# Mutations in an antibody Fv directed at a DUF551 protein

The target was a DUF551 domain-containing protein from Alphaproteobacteria.

Target sequence: MDRYPIATAPKDGLAIIVSHPDVGAFVMCWNPTATNHLFAPGQTGMWEAPDRSMTWKEGEDGPTEWSHLPA

Starting Fv, with the heavy and light chains each numbered sequentially: VH: QVQLVQSGAEVKKPGSSVKVSCKASGYTFSSHPISWVRQAPGQGLEWMGRIDPGDGTTNYAQKFQGRVTITADKSTSTAYMELSSLRSEDTAVYYCAREFSIFDRWGLTIYWGQGTTVTVSS VL: QSVLTQPPSASGTPGQRVTISCSGSSSNIGGNGVNWYQQLPGTAPKLLIYDNRNRLRGVPDRFSGSKSGTSASLAISGLQSEDEADYYCAAVDDSLDTVVFGGGIKLTVL

Co-folded model of the target and the binder:
């Protein structure tokens, strides 16, 4: 499975796999209106699980790579 | 590389206070909460509280409310836990842990300090 | 005095499957994800499983987590001698607005 730098990840709502070497990988999509006042005060837009159970901000502790979902 | 280096072991008398330091490196200190967890000899883990170093907001377990003060110094990237009115049952290893920022309300505690042994004896 | 209840000990022999339990309430396990920590003697706790079933990097797939209602389980298949450790469950408790731990369970590998 090819992995790409997170900076190239689609932010159009497509579900993708995003990952960080310290925690692993998750299926998420970009939600341009998502917020997290605890970990990213003042930021709007972040990665969000399809069931909206978790968010993952960009930057430090954010995902570092992404890949396409398997066919 | 995230590192948390804690201050050395302490021996204290009942009624005194202890202040344990946790020096952070390898990340932006002000952007990630630090939690404190203790473990008495032969006992389980006990969550004490946390601090958001960005704005100084703290949250303490009810058991420690009024005796614990958690602070952060952004200029030295160091968090502190001070426990007052020490008793023999406060003898424990005290850990700091940095939260990994992935969930909506609470992060994952995957980065731990080495622990600081505090012994309270008369 | 732990909020989450775990049996104090468990044991198994190499190659067996063991299951470690954790009981809570609707204010913690019932509404929030369960994390599992391993602690070897003289070391800080190590996060193994988060949000009920997700393994952290480097955790073997013979470790698995599950949750049903207000109870959670950590299963270890193909038990190995290095699995001998203390294991803790943890969750956020909405009523207390804190993290709560189980009392820990000592796993012995015979």
């Amino acid at each position: 499975m090819d992995r790409y730098p997170i900076a190239t990840a689609p932010k159009d709502g497509l579900a993708i796999i995003v990952s960080h070497p310290d925690v692993g990988a998750f299926v998420m999509c970009w939600n341009p209106t998502a917020t997290n006042h605890l970990f990213a005060p003042g930021q709007t837009g972040m990665w969000e699980a399809p069931d909206r159970s978790m968010t993952w901000k960009e930057g430090e502790d954010g995902p570092t790579e992404w890949s396409h979902l398997p066919a | 590389q995230v590192q948390l280096v804690q201050s050395g072991a302490e021996v204290k008398k009942p009624g005194s206070s202890v202040k344990v330091s946790c020096k952070a490196s390898g990340y932006t200190f002000s952007s990630h909460p630090i939690s404190w967890v203790r473990q008495a000899p032969g006992q389980g883990l006990e969550w004490m509280g946390r601090i958001d170093p960005g704005d100084g907001t703290t949250n303490y377990a009810q058991k420690f409310q009024g005796r614990v003060t958690i602070t952060a110094d952004k200029s030295t990237s160091t968090a502190y836990m001070e426990l007052s009115s020490l008793r023999s049952e406060d003898t424990a290893v005290y850990y700091c842990a940095r939260e990994f920022s992935i969930f909506d309300r609470w992060g994952l505690t995957i980065y731990w300090g080495q622990g600081t042994t505090v012994t309270v004896s008369s | 005095q732990s909020v989450l209840t775990q049996p104090p000990s468990a044991s198994g022999t190499p190659g067996q499957r063991v299951t470690i339990s954790c009981s809570g309430s609707s204010s913690n396990i019932g509404g929030n994800g369960v994390n599992w920590y391993q602690q070897l003697p003289g070391t800080a706790p190590k996060l193994l499983i988060y949000d009920n079933r997700n393994r952290l990097r480097g955790v073997p797939d013979r470790f698995s987590g599950s949750k049903s209602g207000t109870s959670a389980s950590l299963a270890i298949s193909g038990l190995q001698s290095e699995d001998e450790a203390d294991y803790y469950c943890a969750a956020v408790d909405d009523s207390l607005d804190t993290v709560v731990f189980g009392g820990g369970i000592k796993l012995t590998v015979l």

All structures and binding outcomes described here were predicted by computer, and none was measured.

1. The first mutation was heavy R50->F, in CDR-H2, where the arginine only grazed target L38. Predicted affinity decreased, and the starting design remained the parent sequence. The mutant could not be placed reliably on the target. So faint a contact hardly explained the loss, although the arginine may have helped to support the neighbouring loops.

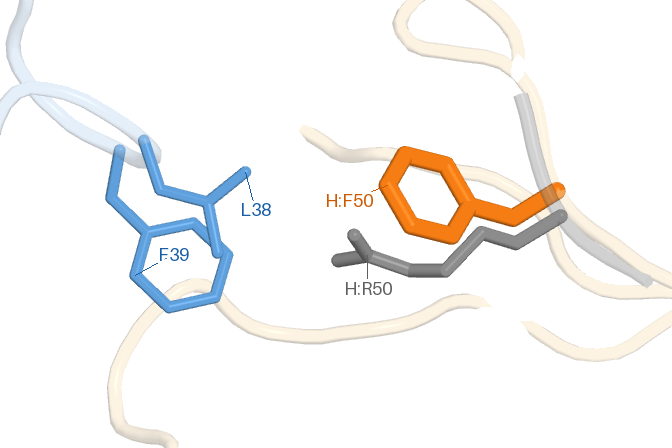
Heavy R50->F laid onto the parent's pose, with the old side chain in gray, the new one in orange, and target L38 and F39 in blue. Each close-up shows one of several predicted models, with close polar atoms joined by dashes; a bond that most other predictions lack is treated as absent in the text.

2. Heavy Y111->N replaced a CDR-H3 tyrosine that lay against target D22 and hydrogen-bonded to it. The mutant scored below the parent sequence and was set aside. Its binding geometry was uncertain. Asparagine can also donate a hydrogen bond, but it probably lacked the reach and broad surface of the tyrosine.

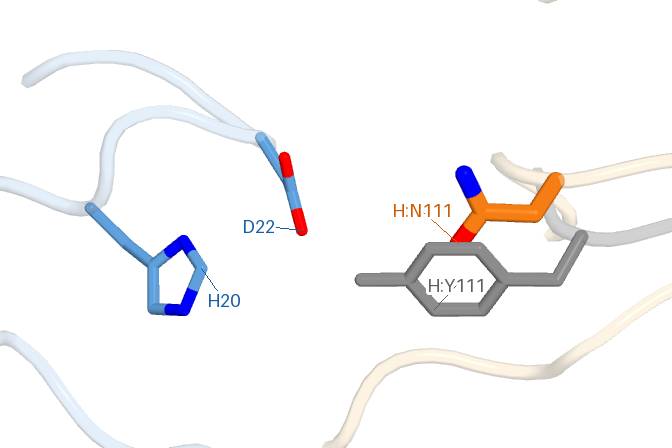
Heavy Y111->N beside target H20 and D22.

3. In heavy G107->R, a CDR-H3 glycine in marginal contact with target F39 acquired a long, charged side chain. The mutation was predicted to diminish binding, so glycine stayed. No dependable complex emerged. The loop may have had little room here, or needed a backbone conformation that glycine adopts more easily.

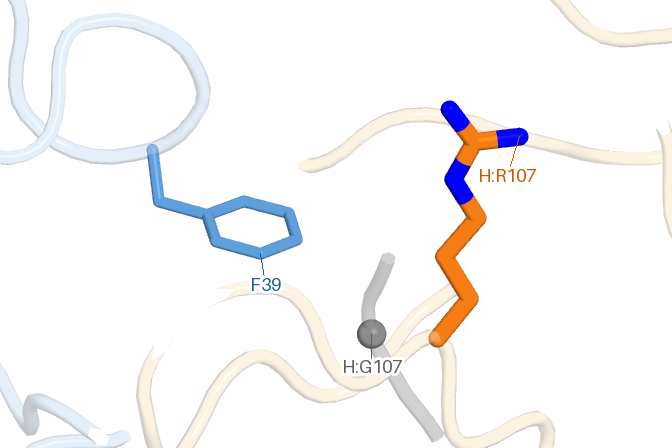
Heavy G107->R superimposed on the parent's pose, near target F39.

4. Heavy R98->H altered the base of CDR-H3, where the arginine formed a salt bridge with target D61. Predicted affinity decreased sharply, and the mutation was dropped. The new contacts could not be established. Histidine is shorter than arginine and mostly uncharged at neutral pH, which made loss of the salt bridge a likely cause.

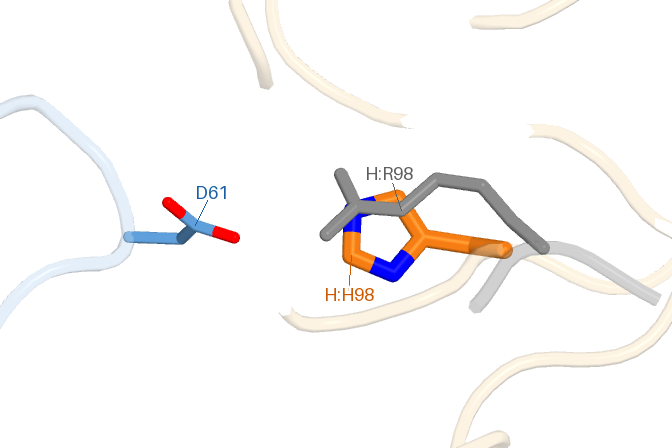
Heavy R98->H with target D61.

5. The mutation heavy F100->H changed a CDR-H3 ring that nestled among target H20, V23, W56 and D61. This mutant was a poorer predicted binder, and phenylalanine was retained. The model settled on no clear arrangement for it. A smaller, more polar ring presumably suited the nonpolar surfaces of target V23 and W56 less well.

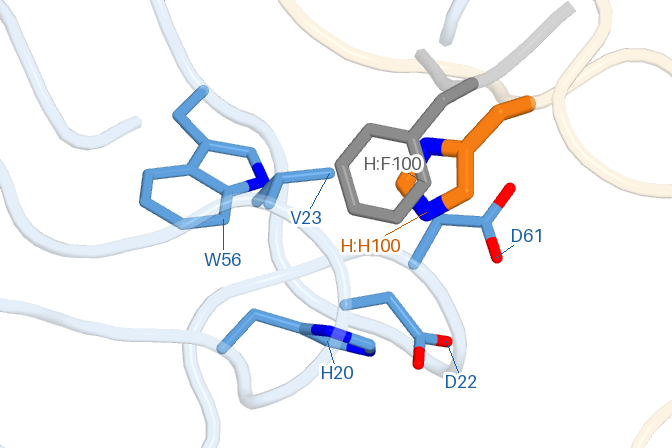
Heavy F100->H among target H20, D22, V23, W56 and D61.

6. Heavy Y111->I put an aliphatic side chain in place of the tyrosine that packed and hydrogen-bonded with target D22. It scored below the parent sequence and was not kept. No trustworthy structure was obtained. Since neither asparagine nor isoleucine could stand in, the position probably benefited from having a ring and a hydroxyl together.

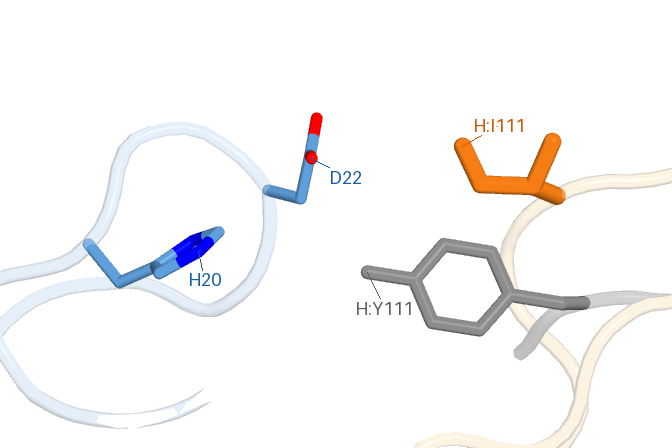
Heavy Y111->I next to target H20 and D22.

7. Heavy I110->L exchanged a CDR-H3 isoleucine, which rested against target D22, for its isomer. Predicted affinity increased, and this mutant became the parent sequence. The leucine only brushed target D22 and V23, so closer packing did not explain the gain. Moving the branch point away from the backbone may have let the loop sit more comfortably.

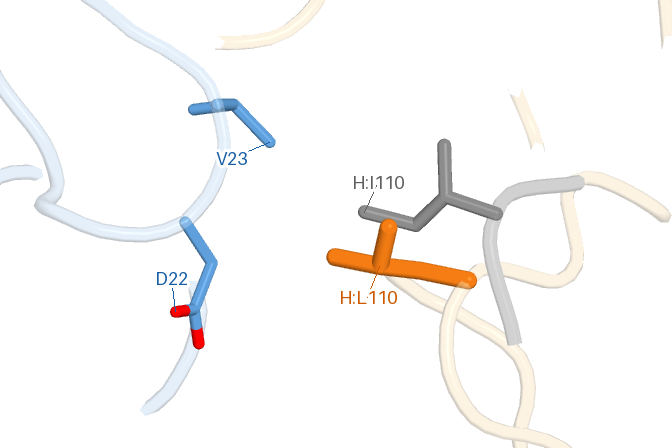
Heavy I110->L near target D22 and V23.

8. In heavy S101->E, the residue replaced was a CDR-H3 serine whose backbone hydrogen-bonded to target D61. The mutation was predicted to boost binding and joined heavy L110 in the parent sequence. Glutamate preserved the backbone bond, lay against target F39 and K57, and formed a salt bridge with that lysine. The new charge pair probably accounted for the gain, despite the nearby acidic D61.

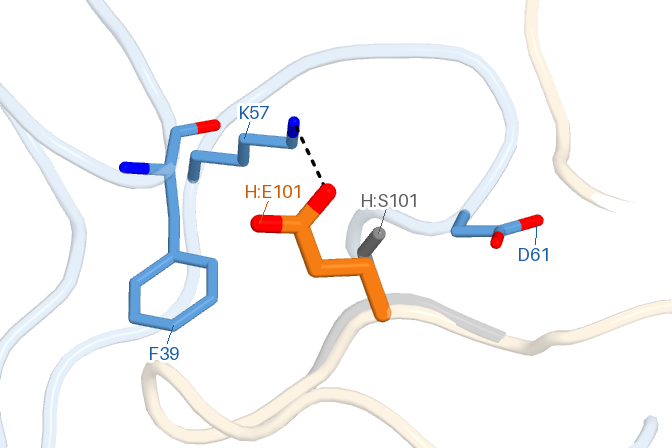
Heavy S101->E with target F39, K57 and D61.

9. Heavy L110->R placed a positive charge where leucine lightly touched target D22 and V23. The mutant scored far below the parent sequence, and leucine stayed. Arginine did pack against target D22, forming a salt bridge and a hydrogen bond to its backbone, while heavy I102 and F103 gained packing with target D61 and W56, respectively. However, packing was lost between heavy H32 and target D61, heavy E101 and target K57, and heavy W106 and target F39. The local charge pair apparently came at the cost of the wider fit.

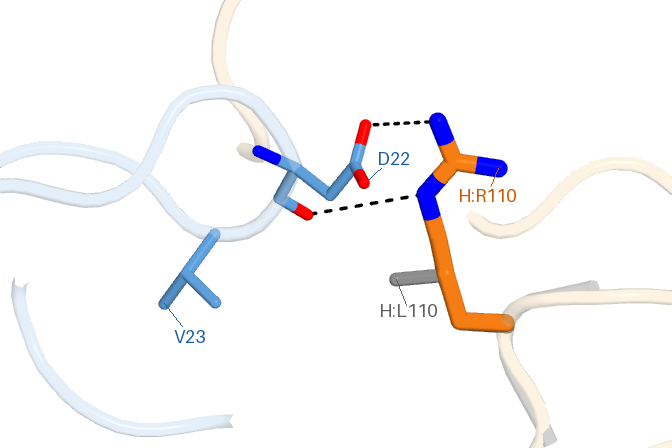
Heavy L110->R beside target D22 and V23.

10. Heavy F100->W enlarged the ring that, in the current parent sequence, contacted target H20, V23 and D61. The result was a much poorer predicted binder, which was discarded. Tryptophan still met target V23 and D61 but no longer H20, and the backbone of V23 hydrogen-bonded to the backbone of light R57 instead of to light Y50. The bulkier ring may have pushed this part of the interface out of register.

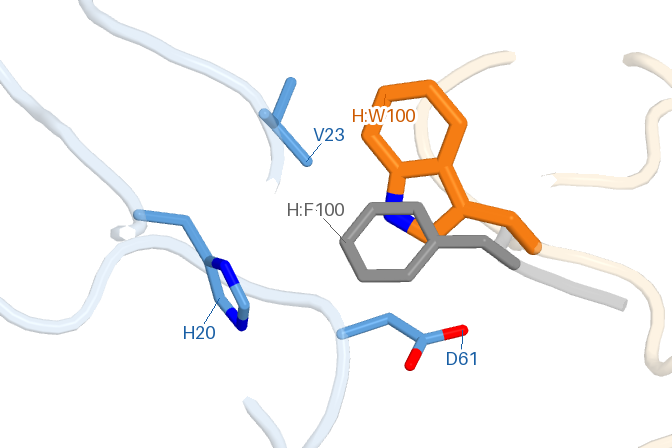
Heavy F100->W among target H20, V23 and D61.

11. Heavy I102->V shortened a CDR-H3 side chain that leaned on target W56. Predicted affinity decreased, so isoleucine was kept. Valine still reached W56, and heavy F103 gained contact with target T55, but heavy H32 and W106 lost their packing with target D61 and F39, respectively. The backbone of target V23 again switched from light Y50 to light R57. The smaller side chain seemed to let the loop settle differently.

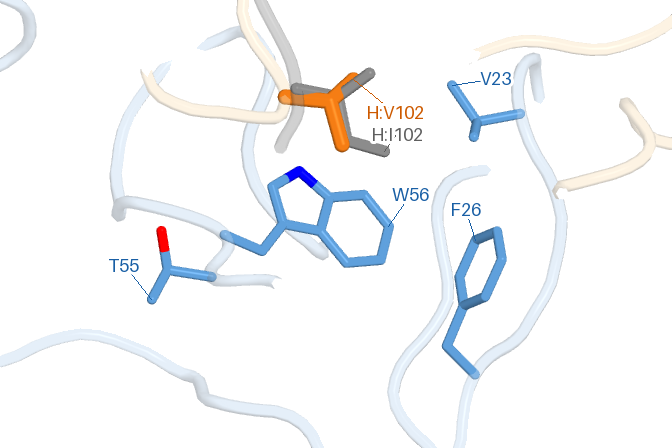
Heavy I102->V with target V23, F26, T55 and W56.

12. Heavy F100->K substituted a flexible, positive side chain for the ring lying against target H20, V23 and D61. It was predicted to diminish binding greatly and was not carried forward. The mutant had no well-defined placement. Taken with the histidine and tryptophan mutants, it suggested that this site favored a nonpolar ring of phenylalanine's size, even with acidic residues close by.

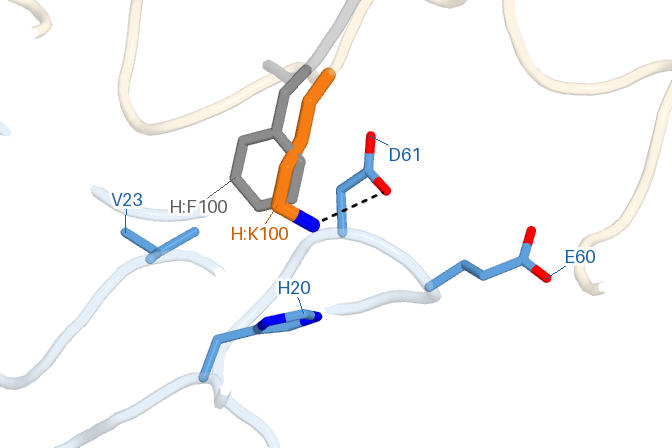
Heavy F100->K near target H20, V23, E60 and D61.

13. In CDR-H1, heavy H32->Y replaced a histidine that hydrogen-bonded to target E60 and D61 and also packed against the latter. The mutant scored below the parent sequence, which stood unchanged. Tyrosine lay against both acids and bonded to the backbone of D61, but made no hydrogen bond to E60. The compact histidine was probably better placed for polar contacts with this pair.

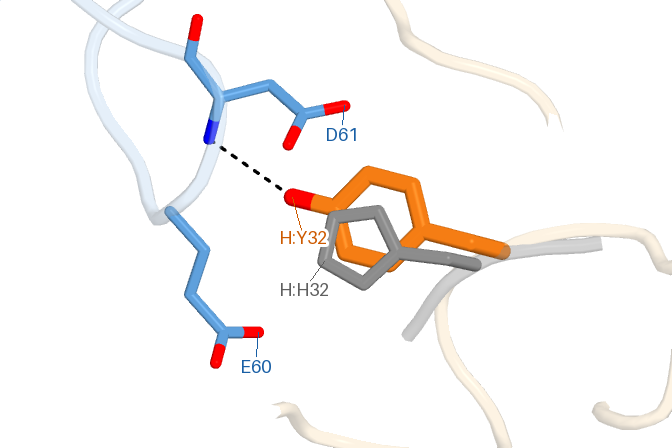
Heavy H32->Y beside target E60 and D61.

14. Heavy T28->N changed a CDR-H1 threonine that hydrogen-bonded to target E60 through both backbone and side chain. Predicted affinity was essentially unchanged, and the parent sequence kept threonine. Asparagine retained only the backbone bond, which suggested that the side-chain bond contributed little.

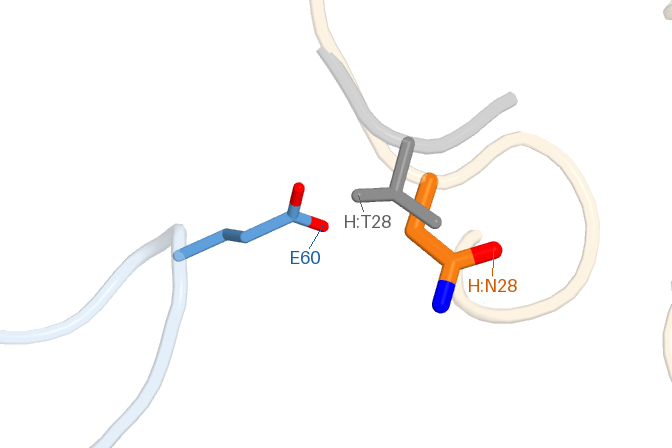
Heavy T28->N with target E60.

15. Heavy R98->M put a long, neutral side chain in place of the arginine paired with target D61. This was a far poorer predicted binder, and arginine remained. Its contacts could not be assigned with confidence. Methionine and histidine differ in shape and polarity, so their shared outcome pointed to a need for arginine's positive charge at this distance.

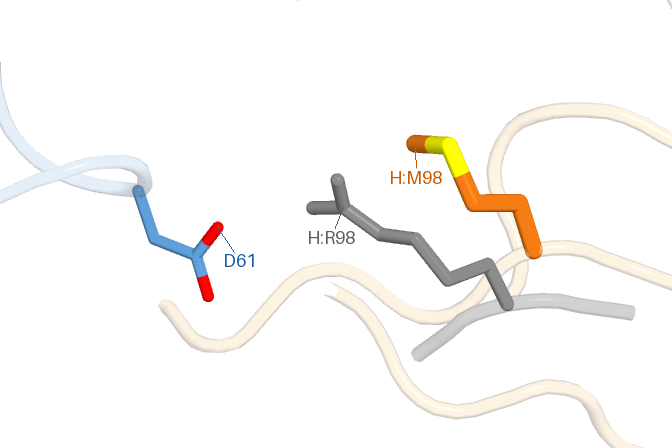
Heavy R98->M next to target D61.

16. Heavy D104->N neutralized a CDR-H3 aspartate that hydrogen-bonded to target N36 and T55 and touched F39. The mutant scored about level with the parent sequence and was not adopted. Asparagine kept the bond to target T55 and packed against N36 and F39. A small polar group apparently sufficed, with or without the charge.

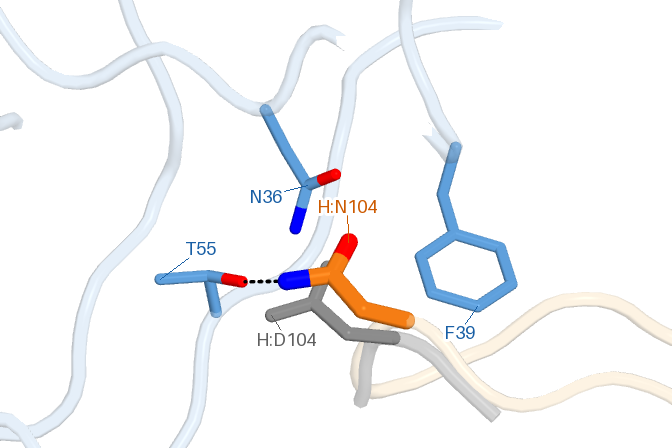
Heavy D104->N among target N36, F39 and T55.

17. Heavy T109->L altered a CDR-H3 threonine that had no persistent contact with the target. Predicted affinity increased greatly, and the mutation entered the parent sequence. Leucine made no lasting contact either, but heavy E101 now packed against target D61, and the backbone of heavy F103 hydrogen-bonded to target N36. The effect was probably indirect, perhaps through packing within the antibody that steadied the loop.

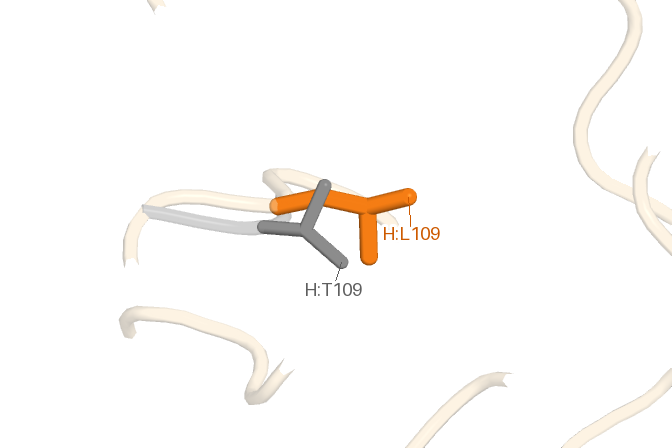
Heavy T109->L, with no target residue near enough to be drawn.

18. Light R57->K exchanged one basic residue for another in CDR-L2, where arginine rested on target P21. Predicted binding hardly moved, and arginine was retained. Lysine only skimmed target P21 and D22, and heavy F103 lost its packing with target M28. These contacts seemed to carry little weight.

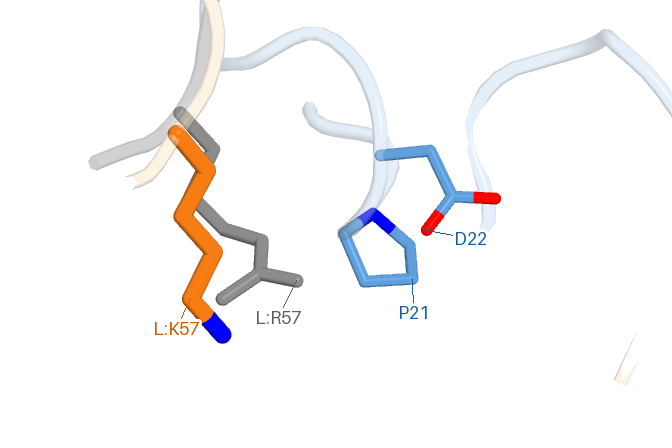
Light R57->K near target P21 and D22.

The best design carried heavy S101->E, T109->L and I110->L, and was a far better predicted binder than the starting Fv.

Final sequence: VH: QVQLVQSGAEVKKPGSSVKVSCKASGYTFSSHPISWVRQAPGQGLEWMGRIDPGDGTTNYAQKFQGRVTITADKSTSTAYMELSSLRSEDTAVYYCAREFEIFDRWGLLLYWGQGTTVTVSS VL: QSVLTQPPSASGTPGQRVTISCSGSSSNIGGNGVNWYQQLPGTAPKLLIYDNRNRLRGVPDRFSGSKSGTSASLAISGLQSEDEADYYCAAVDDSLDTVVFGGGIKLTVL

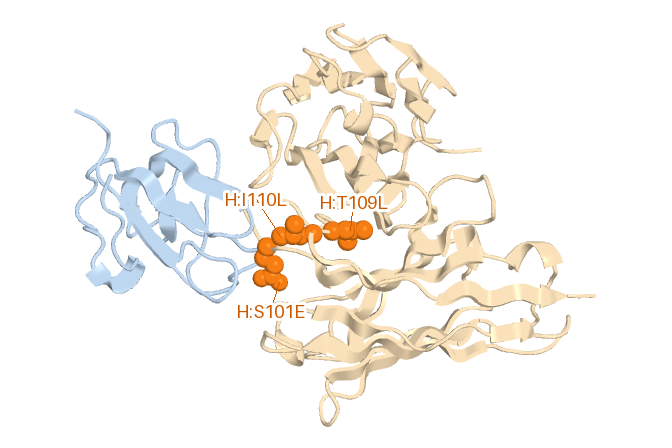
The whole final complex, with the target in pale blue, the binder in pale orange, and the side chains that differ from the start as orange spheres.

Against this target, the predictions favored an interface built on CDR-H3 and anchored around target D61. They called for arginine at heavy 98 to pair with that aspartate, histidine at heavy 32 to hydrogen-bond to it and to target E60, and glutamate at heavy 101 to reach target K57. They also preferred phenylalanine at heavy 100 against target H20 and V23, isoleucine at heavy 102 against target W56, and tyrosine at heavy 111 against target D22. Leucine was favored at heavy 109 and 110, probably for shaping the loop.

In the final model, heavy F103 covered target F26, M28 and M54, heavy W106 covered target L38 and F39, and light Y50, N54 and L56 lay along target V23 and F26, although none of these positions was varied. Heavy 28, heavy 104 and light 57 each tolerated a conservative mutation.

The predictions argued against removing the charge at heavy 98, changing the size or polarity of heavy 100, shortening heavy 102, enlarging heavy 32 and losing the tyrosine at heavy 111. They also disfavored phenylalanine at heavy 50 and arginine at heavy 107 or 110, even though the last of these formed a new salt bridge.